# Interface changes in a minibinder against a Gemmataceae CoA-binding domain-containing protein

The starting design was a 92-residue helical minibinder modelled against a CoA-binding domain-containing protein from Gemmataceae, possibly a single domain of it.

Target: MAQPTIAIIGASADRAKFSNKAIRAYLKAGYTVYPVHPTATTIEGLTVYPNVAALPVSQLDRASLYLPPAIGVTVLPDLAKLQIGELYLNPGADGPEVIAKAQELGLNALQACSLIAAGFHDDPDA

Starting design: MSEEEVKEAYEEIKNNPKMQKLFEDMIKESGEESGIKFRGQQILLELKEKGKVSYDNLFSVHKLFFPKLSDEEIDNMIRISAKMLGLEEILN

Backbone model:
């Protein structure tokens, strides 16, 4: 497996949303991208997984959280079952309860925007 | 010197319509505090692309956007930013 991998948790089909911008940025950066959303089936031409447990992998190079903290904190136990290189807690998702839970579970969490981490300080769309 | 480099990066980002639009989009989606964090990260990425990342430049950017934070709090944020940029060596 040569391509790096990322899960986008809280994915959206709305191209104005940062979770959608992140999908497009990571595709341009050469990642295999796994969008996660409870009800969507296709986003940006990609298969969407209904939850983290449904992901078809046991490891990820990156995971990126785009959920309100009260919801995001509930997703972390399933993420901890995977080998994850870096977990990005984007602005708006980086509440203290999410940070504390990630530390408890031993997740390598970073309070940083995953779009910036992919090298994009403007919209990835040309 | 570090202040001059930070000011140059800030002006480039502020005057770039796409980068300014993205900053405004972050505010709309996640609020002003999130937008300010994001803008600081935009500047840090610009500095990295110019080969000008140093502890002093990172400190200057964080002080600009978080003037009420203590130096210790800014140092902690710099450590996060350096890890995001893959540049932990600047922290010694």
């Amino acid at each position: 497996m040569a391509q790096p991998t990322i899960a986008i948790i809280g994915a959206s089909a709305d191209r104005a949303k940062f979770s959608n911008k992140a999908i497009r940025a990571y595709l341009k950066a050469g990642y295999t991208v796994y969008p996660v959303h409870p009800t969507a089936t296709t986003i940006e031409g990609l298969t969407v997984y209904p939850n983290v447990a449904a992901l078809p992998v046991s490891q990820l190079d990156r995971a990126s959280l785009y959920l309100p903290p009260a919801i995001g904190v509930t997703v972390l136990p399933d993420l901890a079952k995977l080998q994850i290189g870096e977990l990005y807690l984007n602005p708006g998702a980086d509440g203290p309860e999410v940070i504390a839970k990630a530390q408890e579970l031993g997740l390598n969490a970073l309070q940083a925007c995953s779009l910036i981490a992919a090298g994009f300080h403007d919209d990835p769309d040309a | 010197m570090s202040e001059e480099e930070v000011k140059e990066a800030y002006e480039e980002i502020k005057n770039n319509p796409k980068m300014q639009k993205l900053f405004e989009d972050m505010i709309k989606e996640s609020g002003e505090e999130s937008g300010i964090k994001f803008r600081g990260q935009q500047i840090l990425l610009e500095l990295k692309e110019k080969g000008k990342v140093s502890y002093d430049n990172l400190f200057s950017v964080h002080k600009l956007f978080f003037p009420k934070l203590s130096d210790e709090e800014i140092d902690n944020m710099i450590r996060i930013s350096a890890k995001m940029l893959g540049l932990e060596e600047i922290l010694n």

Binder helix 2 lay against target F18 and K21. Helix 3 ran from the target loop at P91 and G92, past I116, to H121, while helix 5 reached target L110, A112, I116 and A117.

All structures and binding outcomes here were computed, not measured. Each mutant was compared with the parent sequence, meaning the best design so far. Residues are the binder's unless assigned to the target.

## 1. D25N+E49Q

D25 touched target F18 and formed a salt bridge with target K21; E49 hydrogen-bonded to target H121. With both amides in place, predicted affinity was about unchanged, and the parent stayed. Only the salt bridge was lost, while I80 reached target Q111, suggesting that neither charge was essential.

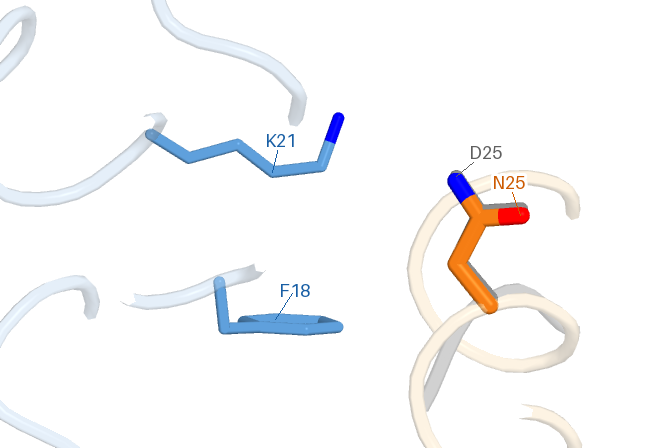
D25N beside target F18 and K21, with the old side chain gray, the new one orange and target residues blue. Dashes in these pictures mark polar contacts in a single prediction; only those that persist from model to model count as bonds in the text.

## 2. F23Y+E46K

F23, in helix 2, had no persistent target contact, and E46, in helix 3, hydrogen-bonded to target H121. Against the parent, this mutant was predicted to bind tighter, and it became the parent sequence. K46 rested against target H121, while Y23 stayed off the target. These contacts did not explain the gain.

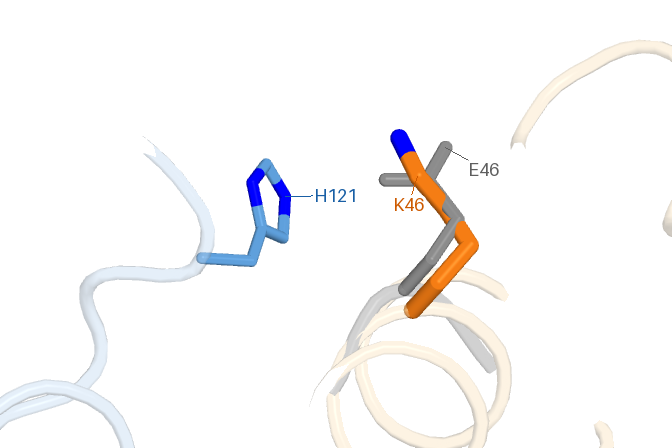
E46K beside target H121.

## 3. E49T+M84K

E49 hydrogen-bonded to target H121, and M84, in helix 5, touched target A112 and I116. The changes greatly hurt predicted binding and were dropped. T49 lost its contact. K84 left both nonpolar partners, bonding with target E86 and Y88 but approaching the like-charged target R62. The new polar bonds perhaps could not repay the losses at both positions.

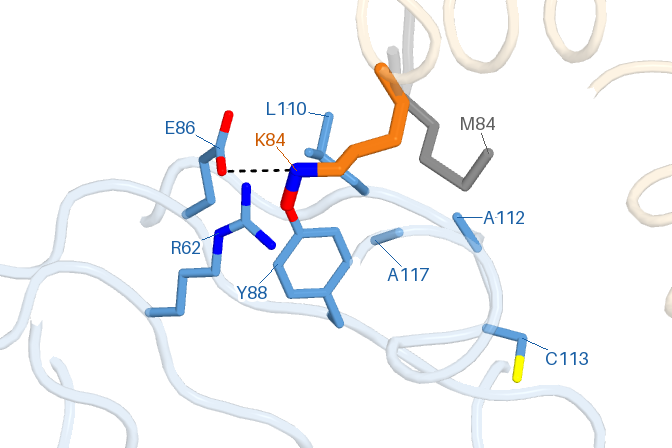
M84K among target R62, E86, Y88, A112 and A117.

## 4. E29L+L85I

E29, in helix 2, lay against target K17 and F18 and hydrogen-bonded to the latter's backbone; L85 grazed target I116 and A117. Once both were replaced, predicted affinity was far lower, and the parent stayed. The mutant could not be placed reliably on the target. Leucine's inability to make that hydrogen bond may have mattered, although L85I could have contributed.

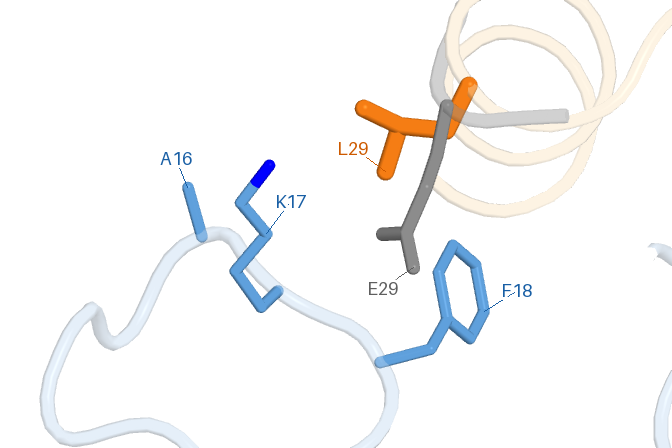
E29L beside target A16, K17 and F18.

## 5. M19F+L22M+E29D

In helix 2, M19 touched target H121, L22 touched target F18, K21 and D122, and E29 held the target F18 backbone. This mutant was predicted to bind much more weakly than the parent and was discarded. F19 and M22 added contacts, but D25 lost its salt bridge. D29 paired with target K17 and left target F18, suggesting that aspartate was too short for the backbone bond.

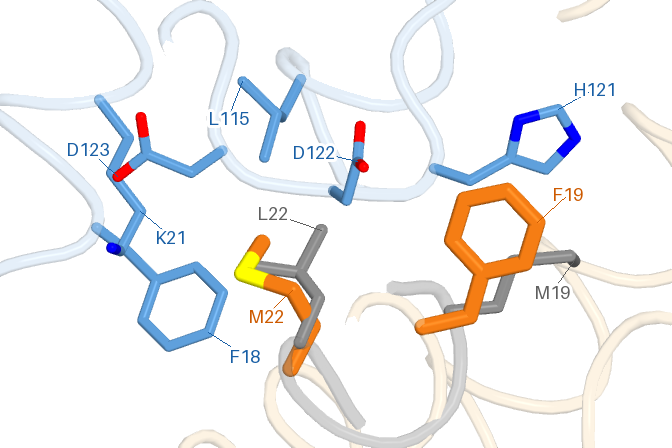
L22M and M19F near target F18, K21, H121, D122 and D123.

## 6. K37N+M84V

K37, in helix 3, formed a salt bridge with target D94, and M84 touched target A112 and I116. The changes were roughly neutral for predicted binding and were not kept. N37 lost the bridge, V84 met target A112 and A117, and L85 took over against target I116. The bridge appeared dispensable, and a smaller nonpolar residue seemed acceptable at 84.

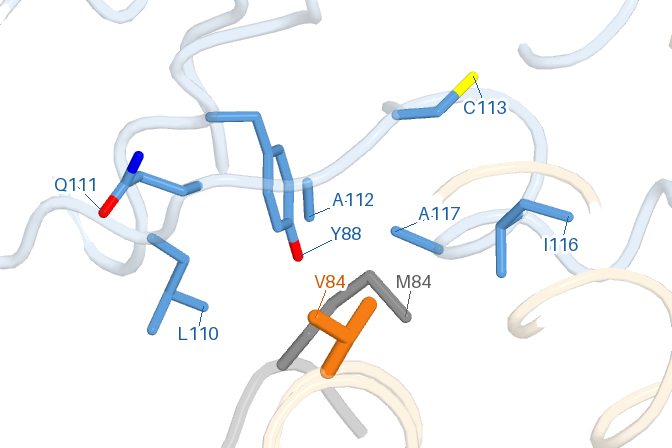
M84V near target A112, I116 and A117.

## 7. L22Y+E29K

L22 sat against target F18, K21 and D122, while E29 engaged target K17 and F18. With these changes, predicted affinity fell sharply, and the parent stayed. Y22 added a hydrogen bond to the target D123 backbone, but K29 left the interface, D25 lost its salt bridge and F38 parted from target F18. Repulsion from target K17 plausibly compounded the loss of glutamate's backbone bond.

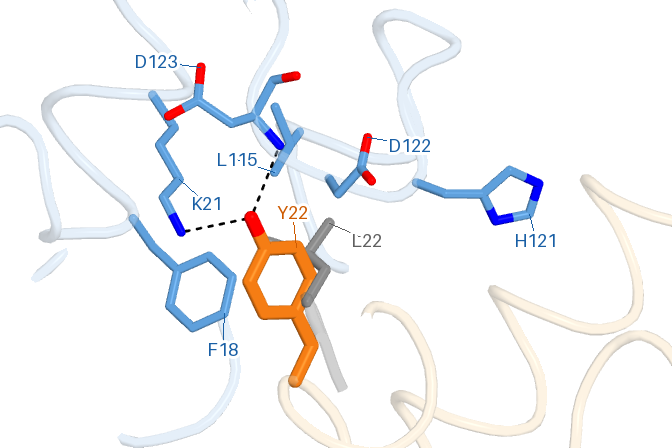
L22Y among target F18, K21, H121, D122 and D123.

## 8. S30G

S30, in helix 2, only brushed target P91 and G92. The glycine mutant was predicted to bind more weakly than the parent and was discarded. G30 made no lasting contact, and nearby contacts shifted. Glycine's flexibility may have loosened the helix carrying E29.

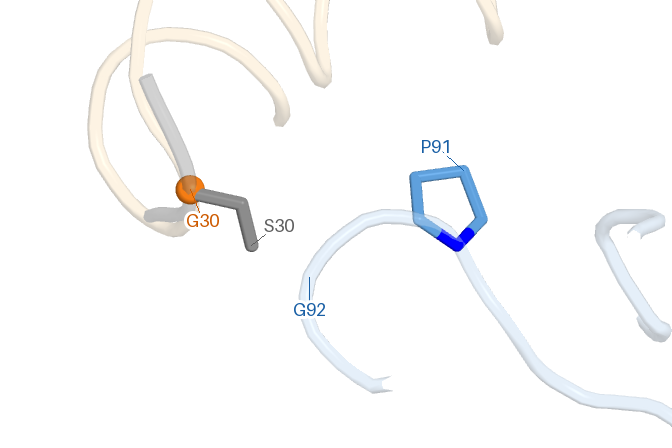
S30G beside target P91 and G92.

## 9. K46E

K46 rested against target H121. Restoring glutamate was about neutral for predicted binding, so lysine stayed. E46 regained its hydrogen bond to that histidine. Because this mutant differed from the start only by F23Y, the tyrosine probably supplied the gain in mutant 2, perhaps through the binder's own fold.

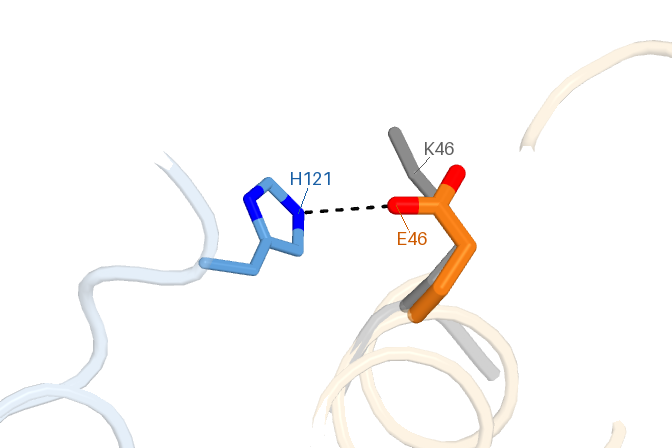
K46E beside target H121.

## 10. E29W+L45I

E29 bonded to the target F18 backbone, and L45, in helix 3, touched target I116, G119, F120 and H121. Once both were changed, predicted affinity was far lower, and the parent stayed. No reliable binding arrangement emerged. Tryptophan cannot accept a hydrogen bond as glutamate does, and isoleucine branches closer to the backbone than leucine; either could have disrupted the fit.

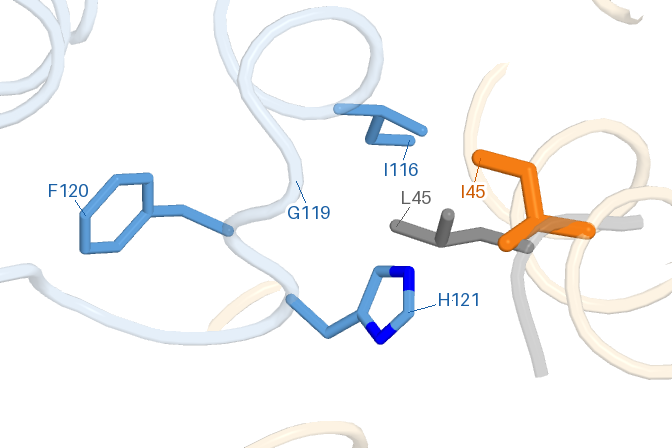
L45I beside target I116, G119, F120 and H121.

## 11. L45R

L45 covered target I116 and the target loop from G119 to H121. The arginine mutant was predicted to bind more weakly than the parent and was dropped. R45 lost target G119 and F120, and Q42 and K46 no longer leaned on target H121. This largely nonpolar patch seemed to prefer leucine's shape to a long, charged side chain.

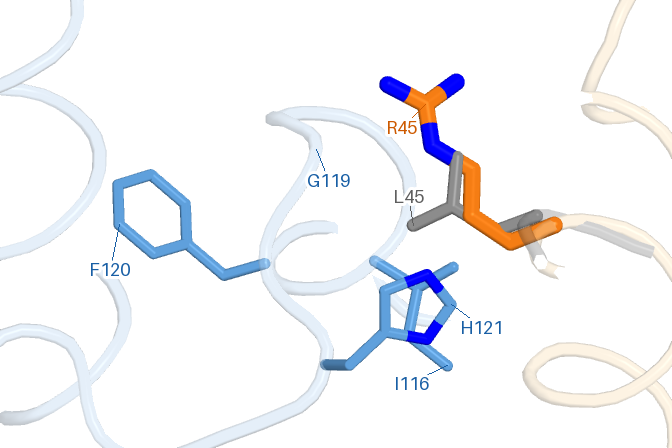
L45R beside target I116, G119, F120 and H121.

## 12. K46R

K46 lay against target H121. The change helped predicted binding, and R46 entered the parent sequence. Arginine kept that contact, and M84 regained target A117. The flat guanidinium group may have suited the histidine ring; charge alone seemed an unlikely explanation, since lysine and glutamate had fared alike.

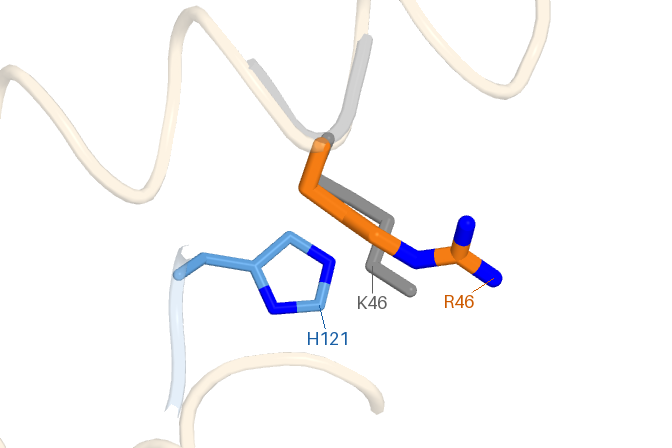
K46R beside target H121.

## 13. M19E+S30D+L85A

M19 touched target H121, S30 brushed target P91 and G92, and L85 skimmed target I116 and A117. With all three changed, predicted affinity was far lower, and the parent stayed. E19 hydrogen-bonded to target H121 and D30 met target G92, but A85 lost contact and L45 left target F120. Added negative charge near the target's aspartates may have hurt, though no change was isolated.

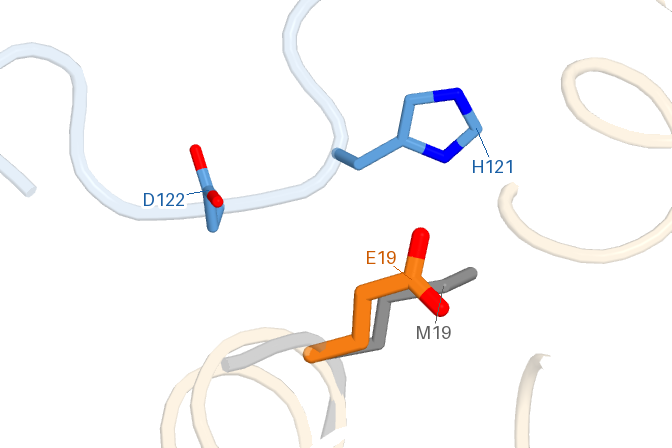
M19E beside target H121 and D122.

## 14. S34N+R46K

S34, in helix 3, touched target P91 and hydrogen-bonded to the target G92 backbone; R46 lay against target H121. This mutant was predicted to bind more weakly than the parent and was discarded. Both new residues kept those contacts, while M84 lost target A117. Undoing K46R could have accounted for the decline.

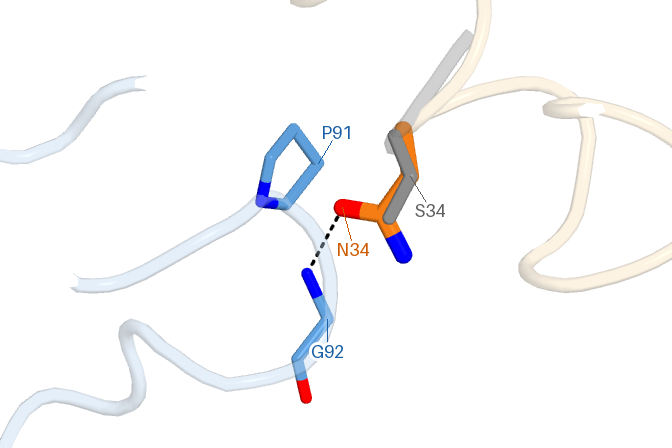
S34N beside target P91 and G92.

## 15. S34N+L44A+K68E

S34 engaged target P91 and G92, whereas L44, in helix 3, and K68, in a loop, had no persistent target contact. The changes helped predicted binding, and all three entered the parent sequence. N34 preserved the backbone bond, A44 and E68 stayed off the target, and L22 gained target L115. A subtle resettling of the helices was possible, but no single change could be credited.

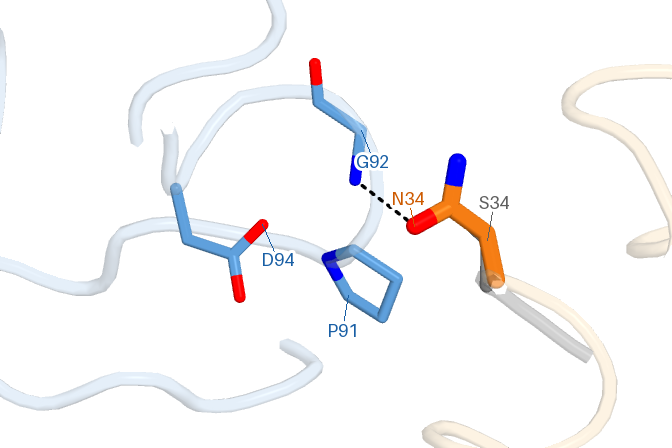
S34N near target P91, G92 and D94.

## 16. F38Y+Q42Y+E49Q

In helix 3, F38 touched target F18, C113 and I116, while Q42 and E49 hydrogen-bonded to target H121, Q42 through the histidine's backbone. Once these were replaced, predicted affinity dropped steeply, and the parent stayed. Y38 lost target F18, and neither Y42 nor Q49 bonded to target H121. The bulky Y42 may have disturbed the polar contacts around this histidine.

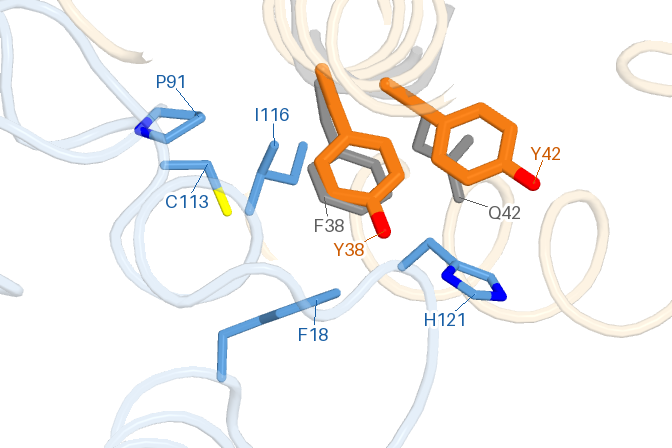
F38Y and Q42Y near target F18, C113, I116 and H121.

## 17. R46F+E49D

R46 leaned on target H121, and E49 hydrogen-bonded to it. This mutant was predicted to bind more weakly than the parent and was dropped. F46 still touched the histidine, but D49 scarcely reached it. Aspartate's shorter reach, the loss of arginine, or both probably explained the decline.

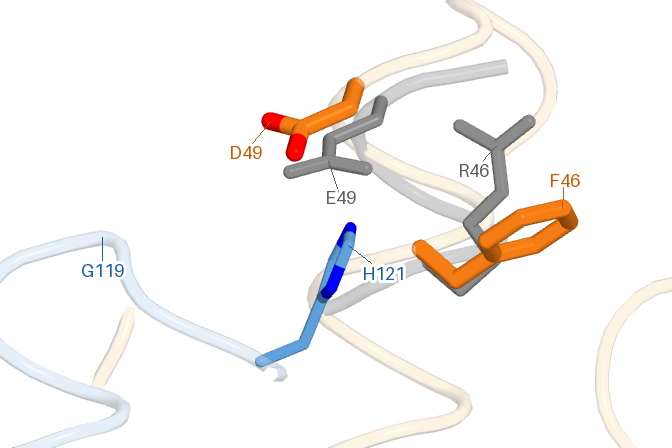
R46F and E49D beside target G119 and H121.

## 18. L22S+F38Y

L22 touched target F18, K21, L115 and D122, and F38 touched target F18, C113 and I116. The changes were about neutral for predicted binding and were not kept. S22 retained only target D122, while Y38 kept all of phenylalanine's partners. This suggested that bulk at 22 was dispensable here, and that F38Y alone did not explain mutant 16.

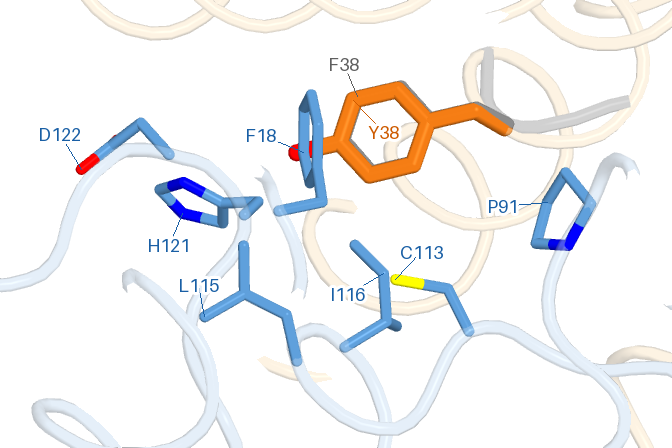
F38Y near target F18, C113 and I116.

## The final design and the target's preferences

The best design was mutant 15, carrying F23Y+S34N+L44A+E46R+K68E relative to the start. Its interface was modelled with confidence, and its predicted binding was far stronger than the starting design's.

Final design: MSEEEVKEAYEEIKNNPKMQKLYEDMIKESGEENGIKFRGQQIALRLKEKGKVSYDNLFSVHKLFFPELSDEEIDNMIRISAKMLGLEEILN

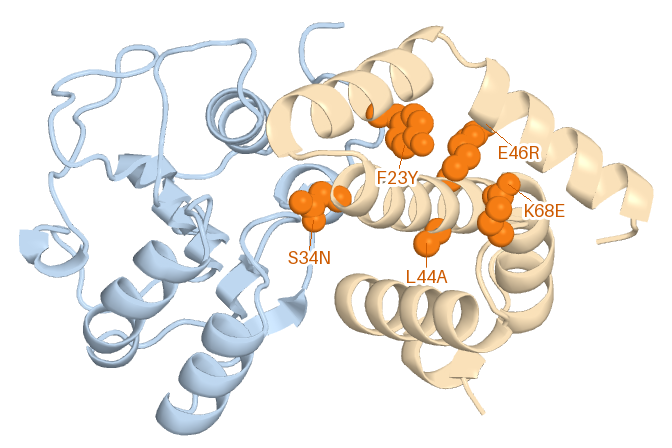
The whole final complex, with the target pale blue, the binder pale orange and side chains that differ from the start as orange spheres.

The predictions favored a nonpolar center: an aromatic residue at 38 against target F18, C113 and I116, leucine at 45 against target I116 and F120, and methionine or valine at 84 beside target A112. M26 and Q41 also contacted this region but were never varied.

Around it, they favored polar side chains of suitable reach: glutamate at 29 for the target F18 backbone, serine or asparagine at 34 for the target G92 backbone, and Q42, R46 and a long hydrogen-bonding residue at 49 for target H121. Every mutant lacking E29 fared far worse, although each carried other changes. The salt bridges from D25 and K37 appeared optional, while Y23 seemed useful without touching the target.

The predictions argued against glycine at 30 and arginine at 45 and, less directly, against lysine at 84, tyrosine at 42, shorter residues at 49 and any replacement of E29.